# Editing a nanobody against a Pseudomonas NYN domain-containing protein

The target is an NYN domain-containing protein from Pseudomonas: MRTGIYVDSDNISSSGGSYMRYETLRRFYEASSVVTIAKAYHAFDEVLAEEKPEYANWHAAHVARIQGAGFRLLIKPVKRYNNDTGTSRKGNVDVELTVDVLTQADKLDRVVLVTGDGDFVALAQALQAKGVRVEVVAFKNISSDLVQIADVFLNAYLIPDILAGDAQPRDRVIQIMNVDLNGQRAFYSCLEQAPTSLSPDDPAWLRGELRLTKSMIDSRNFRPGKILAWRGRNADEQAFEVLATQRL

The starting binder is a nanobody, numbered sequentially along its chain: QLQLQESGPGLVKPSETLSLTCTVSGGSVDDDFFFWSWIRQPPGKGLEWIGHIKNSRFTDYNPSLENRVTISVDTSKNQFSLKLSSVTAADTAVYYCARTLRFEDYPITFDYRGQGTLVTVSS

A model of the two together, with the target as the first chain:
Amino acid sequence: MRTGIYVDSDNISSSGGSYMRYETLRRFYEASSVVTIAKAYHAFDEVLAEEKPEYANWHAAHVARIQGAGFRLLIKPVKRYNNDTGTSRKGNVDVELTVDVLTQADKLDRVVLVTGDGDFVALAQALQAKGVRVEVVAFKNISSDLVQIADVFLNAYLIPDILAGDAQPRDRVIQIMNVDLNGQRAFYSCLEQAPTSLSPDDPAWLRGELRLTKSMIDSRNFRPGKILAWRGRNADEQAFEVLATQRL
Amino acid sequence: QLQLQESGPGLVKPSETLSLTCTVSGGSVDDDFFFWSWIRQPPGKGLEWIGHIKNSRFTDYNPSLENRVTISVDTSKNQFSLKLSSVTAADTAVYYCARTLRFEDYPITFDYRGQGTLVTVSS
């Protein structure tokens, strides 16, 4: 199976993934396929880089991380427009990404769109019409329309070791799948390693349950679609940190 | 040249919704590059990030507030807004709107900030 990975880097960086390890993402999909294409798309404001050294330094590091992980990187300069309300800056890479994916789709069995941006719904549909499997990966701010159209959606927080350094939770990341309030239980899924097949029953998917205390129920942090960092084996409220909320 | 001005009621009753508007001039709120952010400073405390919006639709909120916060954009008026529901005395603060960049390696970098508006929650 031939996989192409296409990363909307600015969407991901602004939506929970600025510390995303691109090599971890690539290896995750290499467990079940041959990754033949790995591309990322980034808009760069040259004028801002001259004004703000921290932006320039971040950009240089960002480029190095992406290229060092074996991704081809397209960098588009930000354009400035004057209008009735003043100066506006545009750095949209959607067209460049879309053209690349559609041009390359005939050589792929699976396209992984790494973005939460709902403007990619039409692209996903066009790929599916070509018989290409479309998977979507994102951390936060995820279009429900994009999730619904994708053949598979994966919340990126669930990918083992996906975030660099202190940004990575020390312990297990879980997704709440179901809640039985009468039985005071929540059911969760997590990954400790990359799946080696496309089966939803792949043994890499670990499933479990949590006993819910009254304070856990009252917090509303244990509801379907919550992504949590679990910092211990005991299921008390203080052992959990909410990372994101995803509508299922 | 870019200016941000907060507006809204200075007094809000407990359990009601705090509603503020930021008017942008000398720049456009539909700028795809920057974040349009709300920040507050409670009396005697540091700045607290409330949330932001980008591209008129990509919101992110402080996890401690996310169940009560809505940020939205009105491009026709070149404005963005904050609604904070079910307020208590703990929500008394100076509220600022800002245009920001966000890097996870660095704190929120303010490009421009409004003067701030005090909102008091009192019965």

All structures and outcomes here are computed rather than measured, with each effect judged by comparing predicted interfaces.

## 1. R102Y, D105L and I108Y

Do the CDR3 edits R102Y, D105L and I108Y damage the starting binder's interface with the target?

No, they are predicted to benefit binding. Binder R102 has no stable partner, whereas Y102 hydrogen-bonds to target D10 and rests against target S14 and W58. Binder L105 keeps D105's packing against target Y19, although the backbone hydrogen bonds from binder positions 104 and 105 to that residue disappear. Position 108 makes no lasting contact before or after.

Y102 is a plausible source of the gain, but the edits arrive together and none can be singled out. All three carry forward.

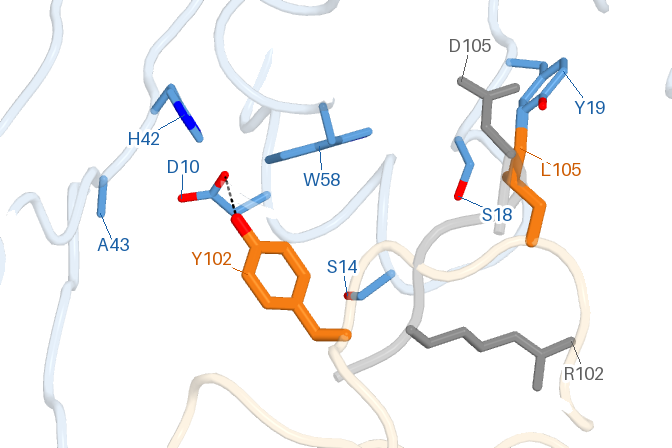
R102Y and D105L near target D10, S14, Y19 and W58, with old side chains in gray, new ones in orange and target residues in blue. Each close-up shows one of several predicted models, with close polar atoms joined by dashes; only those that persist from model to model count as bonds in the text.

## 2. D30A and D60S

Does binding get worse or better when D30A and D60S are added?

Much worse, by prediction. Binder D30 in CDR1 forms a salt bridge with target K90 and a hydrogen bond to target S88, while binder D60 in CDR2 pairs with target K140. Alanine and serine cannot balance the charge of those lysines, which may explain the loss. The variant cannot be placed reliably on the target, so its own contacts are unknown. Both aspartates stay.

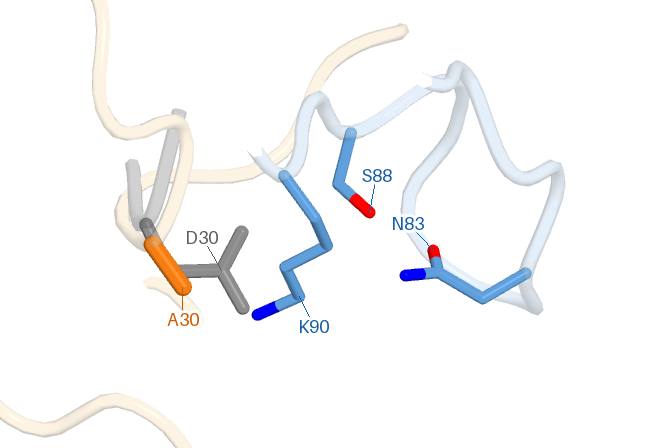
D30A beside target N83, S88 and K90.

## 3. S28T and F103D

Do S28T and F103D compromise binding relative to the best design so far?

Yes, predicted binding is badly compromised, and no trustworthy bound arrangement emerges. Before the edits, binder S28 in CDR1 sits against target S88, and binder F103 in CDR3 lies against target E54, Y55 and W58. Aspartate removes a ring from aromatic neighbours and brings negative charge toward a glutamate. That seems the harsher change, though threonine's extra methyl group may also matter. Neither edit is kept.

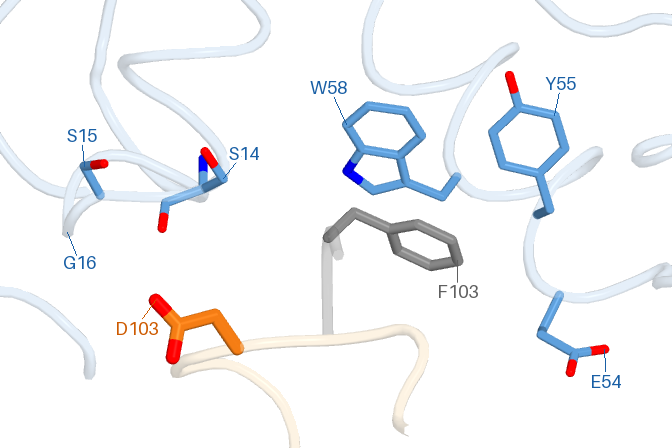
F103D, laid onto the earlier design's pose, near target E54, Y55 and W58.

## 4. G27S, D31G and F103W

How do G27S, D31G and F103W alter the interaction between binder and target?

The predicted interaction is greatly diminished. In CDR1, binder G27 shares a backbone hydrogen bond with target T85, and binder D31 touches target S88 and forms a salt bridge with target R89. Serine may restrict the backbone at 27, glycine removes the charge at 31, and tryptophan may be too bulky for F103's place beside target Y55 and W58. The variant's placement is too uncertain to separate these possibilities, and it is dropped.

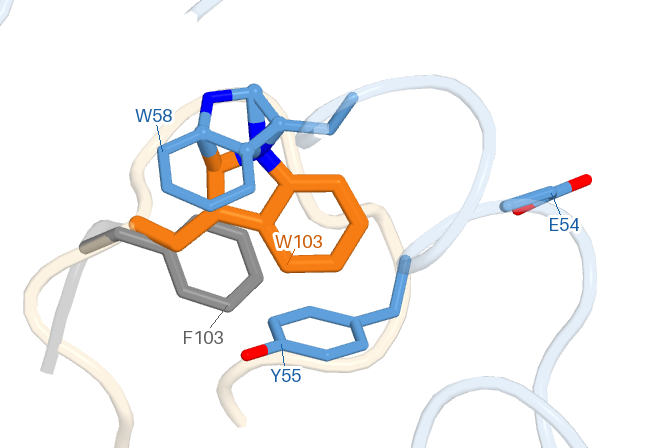
F103W with target E54, Y55 and W58.

## 5. K54H

Does K54H, in CDR2, harm the interface?

No, it is expected to benefit binding greatly. Binder K54 rests against target S14, whereas H54 only grazes it, and binder D32 loses its packing against target K90. These contacts do not explain the gain. One possibility is that a shorter, mostly neutral side chain is easier to accommodate than a charged lysine with no acidic partner on the target. K54H joins the best design so far.

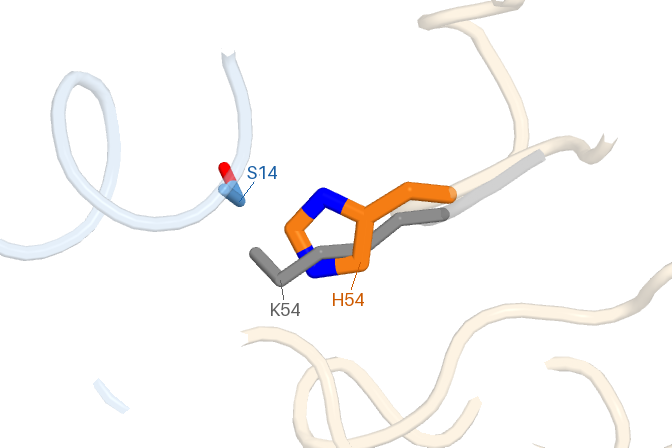
K54H next to target S14.

## 6. Y102W

Is binding worse or better with the Y102W variant?

Worse, according to the prediction. Binder W102 still lies against target S14 and W58 and also reaches S13, but it merely presses against target D10, to which tyrosine makes a hydrogen bond. New contacts from binder D31 and D32 to target R89, K90 and G91 do not make up the difference. A well-placed hydroxyl appears to be worth more here than a larger ring, and Y102 stays.

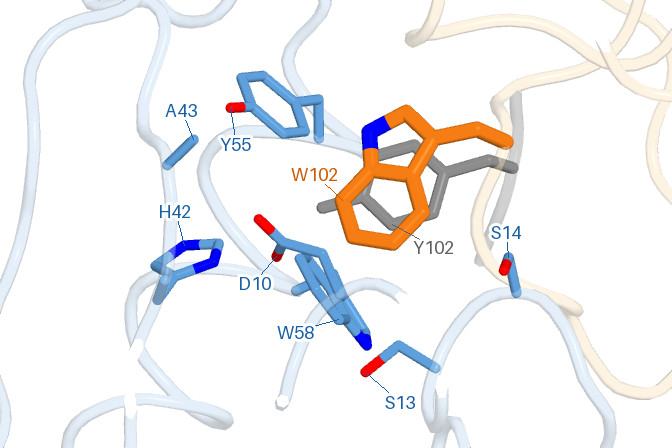
Y102W among target D10, S13, S14 and W58.

## 7. E104R and Y106N

Do the CDR3 edits E104R and Y106N compromise binding compared with the best design so far?

No, they are a predicted improvement. Binder E104 has no consistent contact, while R104 forms a salt bridge with target E54. Binder Y106 only brushes target D166, and N106 has no lasting partner.

A new salt bridge is a tempting explanation, but the same edit also removes a negative charge near target E54, and Y106N removes a bulky ring. This variant cannot distinguish those effects. Both edits carry forward.

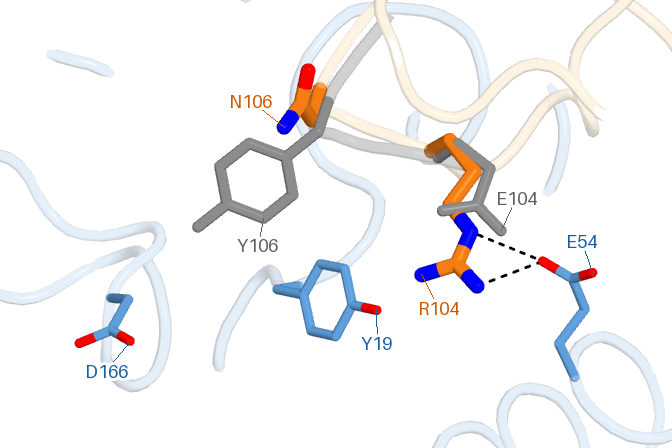
E104R and Y106N with target Y19, E54 and D166.

## 8. F33E

What does F33E do to the interaction with the target?

It sharply diminishes the modelled interaction, leaving no dependable binding position. Binder F33 in CDR1 nestles among target D45, L48, Y55, V78 and R89. Glutamate could in principle pair with the arginine, but it gives up a broad nonpolar face and brings charge toward the leucine, valine and aspartate. This single edit suggests that the site needs hydrophobic packing, and F33 is retained.

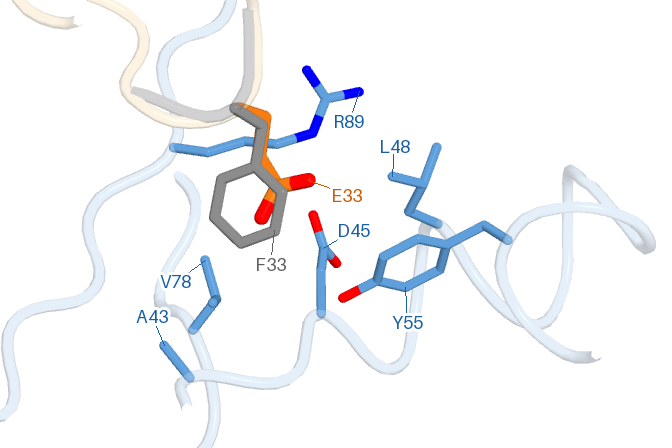
F33E amid target D45, L48, Y55, V78 and R89.

## 9. S28D, F33Q and Y102T

Is the interface damaged by S28D, F33Q and Y102T together?

Yes, binding is predicted to suffer heavily, and the variant has no convincing fit. Beforehand, binder S28 touches target S88 and shares a backbone hydrogen bond with target T87, so aspartate adds charge at a close contact. Glutamine at 33 removes the ring beside target L48 and V78, and threonine at 102 is probably too short to span target D10 and W58. Any of these could be responsible, and none is kept.

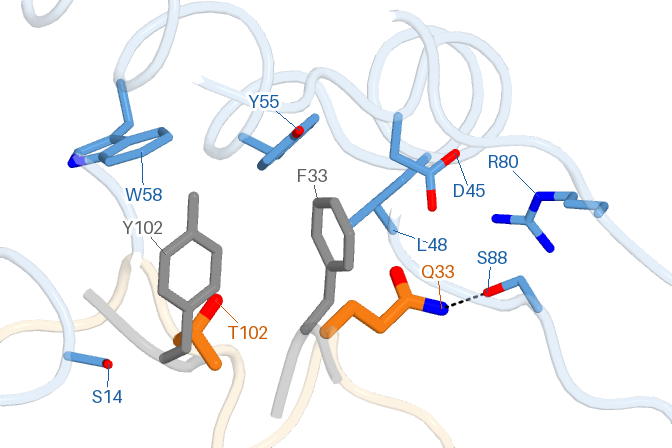
F33Q and Y102T with target S14, D45, L48, Y55 and W58.

## 10. G26N, F58E and F103Y

Does binding get worse or better with G26N, F58E and F103Y?

Far worse in the prediction, with no reliable placement from which to read new contacts. In the best design so far, binder G26 in CDR1 skims target T85 and G86, and binder F58 in CDR2 leans on target N141. Binder F103 meets target Y55 and W58 and has a backbone hydrogen bond to target S18.

Lost glycine flexibility, a new charge at 58 or an added hydroxyl at 103 could each interfere. The variant is set aside without showing whether Y103 alone would be tolerated.

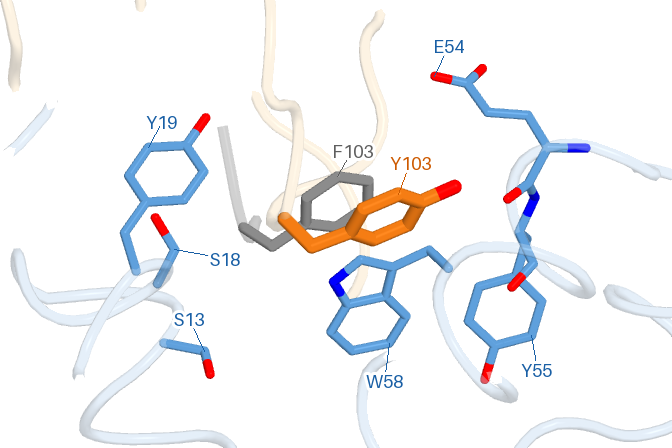
F103Y near target S18, E54, Y55 and W58.

## 11. R104L

Does R104L compromise binding relative to the best design so far?

No, predicted binding roughly matches it. Binder L104 gives up the salt bridge to target E54 and finds no stable contact, while binder F103 gains packing against that glutamate and binder D60 against target K140. The bridge therefore seems dispensable, and the gain in variant 7 may owe more to removing binder E104 or to Y106N. With no advantage from leucine, R104 stays.

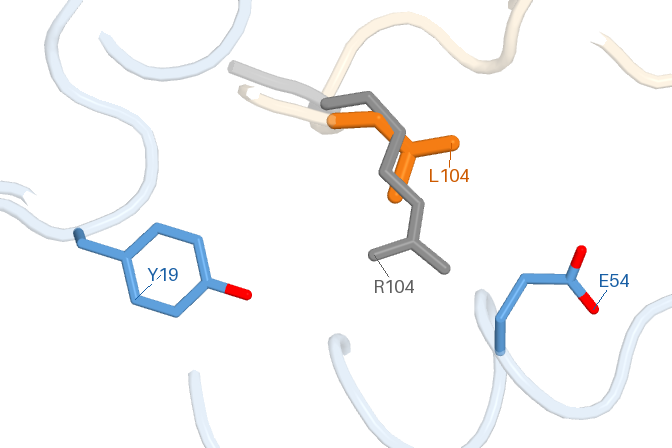
R104L beside target Y19 and E54.

## 12. Y102P

How does Y102P change the interaction between binder and target?

The computed interaction is much diminished. Binder P102 loses the hydrogen bond to target D10 and the packing against target S14, and it scarcely reaches target Y55 and W58. Contacts shift elsewhere too: binder E66 loses its salt bridge to target K226, while binder F34 gains contact with target R89.

Proline lacks tyrosine's aromatic ring and hydroxyl and may also bend the loop. Since tryptophan costs less, both ring and hydroxyl probably contribute. Y102 is kept.

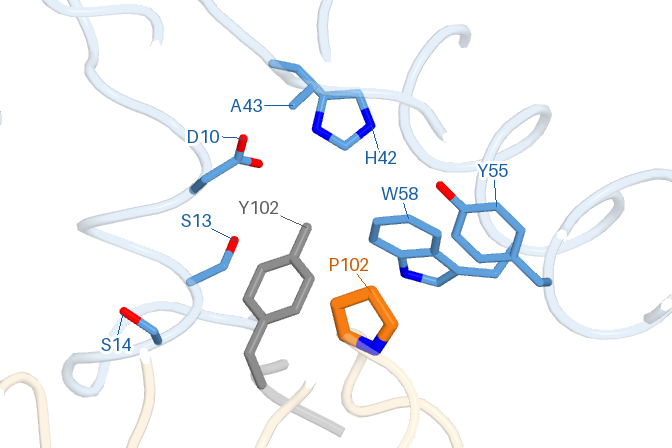
Y102P with target D10, S14, Y55 and W58.

## 13. R104T

Does R104T damage the interface?

No, binding is expected to hold at about the same level. Binder T104 loses the salt bridge to target E54 and makes no steady contact in its place. Arginine, leucine and threonine perform alike despite their different sizes and polarities, which suggests that this side chain carries little of the interface. The best design so far keeps R104.

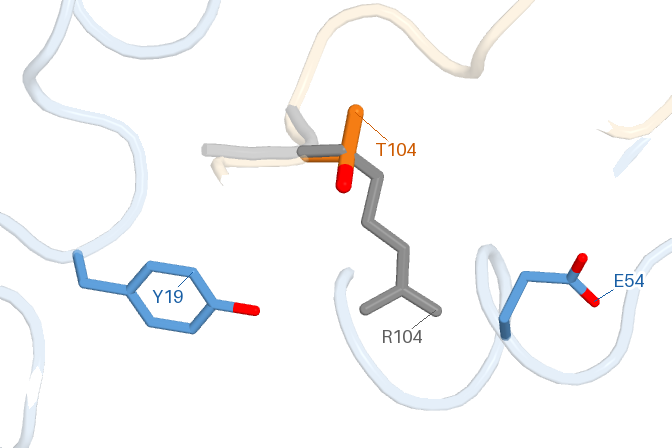
R104T near target Y19 and E54.

## 14. F58Y

Is binding worse or better with F58Y?

Neither, as far as the prediction shows. Binder Y58 lies against target N141 just as F58 does, so the hydroxyl seems to be tolerated without helping. Binder D32 gains a hydrogen bond to the backbone of target G91, and binder F103 and R104 gain packing against target E54, yet these additions bring no clear benefit. F58 stays.

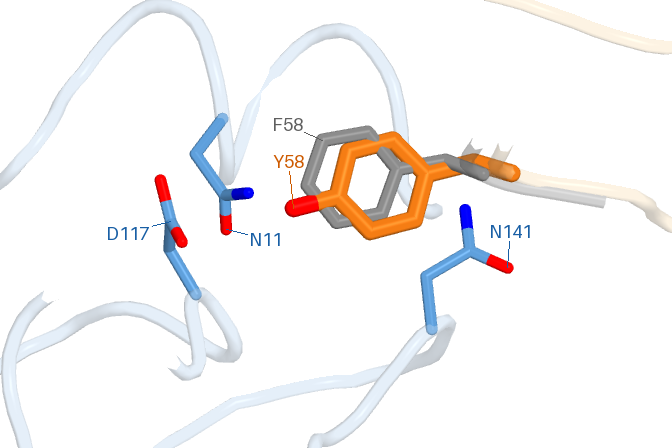
F58Y beside target N11, D117 and N141.

## 15. F35I, D60G and F103I

Do F35I, D60G and F103I compromise binding compared with the best design so far?

Yes, they severely compromise predicted binding, and the variant's position on the target is uncertain. Binder F35 in CDR1 normally touches target S14, binder D60 pairs with target K140, and binder F103 contacts target Y55 and W58. Branched isoleucines may be poor substitutes for flat rings, and glycine cannot form the salt bridge. The loss cannot be assigned to any one edit, and all are discarded.

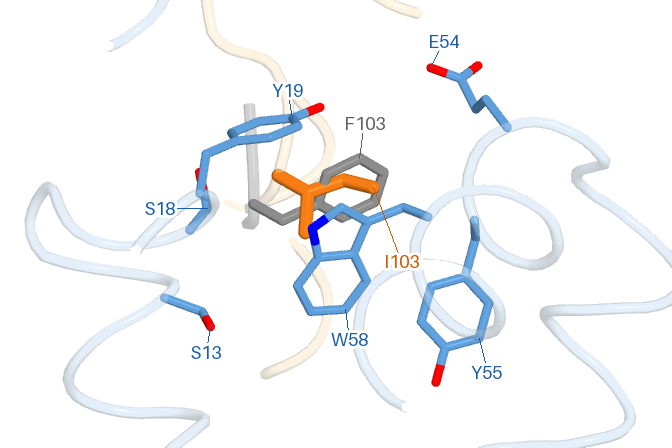
F103I, laid onto the earlier design's pose, with target S18, Y55 and W58.

## 16. L101H

How does L101H alter the interaction with the target?

The predicted interaction is strongly diminished, with no credible bound arrangement. Binder L101 in CDR3 rests against target E54, a contact that does not by itself explain so large a loss. A rigid, polar histidine may fit poorly there or disturb the neighbouring binder residues Y102 and F103. L101 is retained.

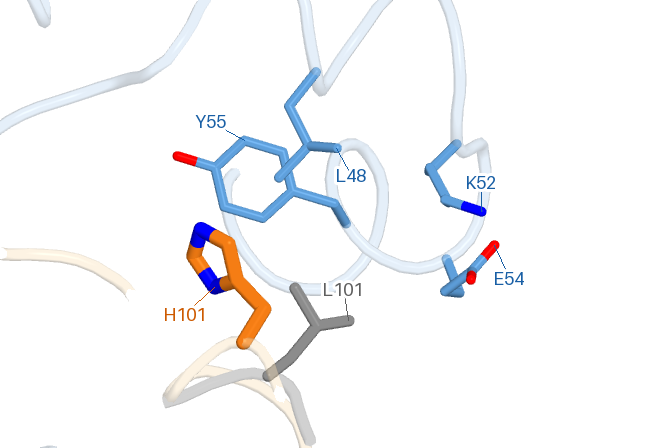
L101H near target L48, K52, E54 and Y55.

## The best design and what this target wants

The best design overall is variant 7, which carries K54H, R102Y, E104R, D105L, Y106N and I108Y. It is predicted to bind far better than the starting nanobody, and its interface is modelled with confidence.

Its sequence is: QLQLQESGPGLVKPSETLSLTCTVSGGSVDDDFFFWSWIRQPPGKGLEWIGHIHNSRFTDYNPSLENRVTISVDTSKNQFSLKLSSVTAADTAVYYCARTLYFRLNPYTFDYRGQGTLVTVSS

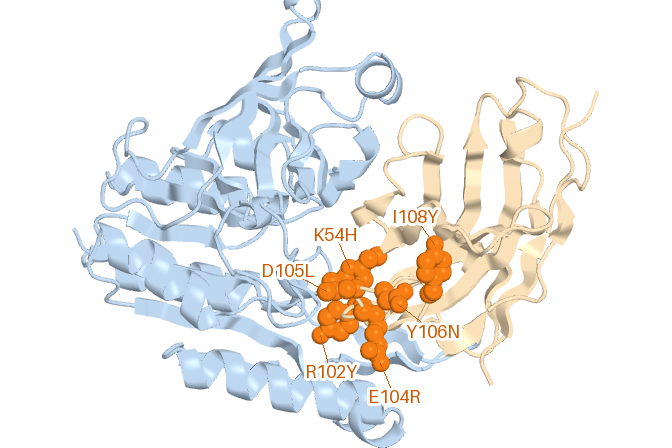
The whole final complex, with the target in pale blue, the binder in pale orange and side chains that differ from the start as orange spheres.

The predictions favor a binder with aromatic and hydrophobic side chains in CDR1 and CDR3. Single edits give the clearest support to F33 against target L48, Y55 and V78, to L101 beside target E54, and to Y102, which joins packing against target W58 with a hydrogen bond to target D10. They also strongly favor histidine over lysine at binder position 54, for reasons the contacts leave unclear.

Binder F103, against target Y55 and W58, also looks worth preserving, as do binder D30, D31 and D60, which pair with target K90, R89 and K140 respectively. The evidence for these is less direct, since each is changed only alongside other residues. The modelled interface also includes backbone hydrogen bonds from CDR1 to target T85, T87 and R89.

There is more freedom at binder position 58, which accepts phenylalanine or tyrosine, and at 104, which accepts arginine, leucine or threonine. The predictions argue against glutamate at 33, histidine at 101, tryptophan or proline at 102, and combinations that replace F103 or remove the acidic partners of the target's basic residues.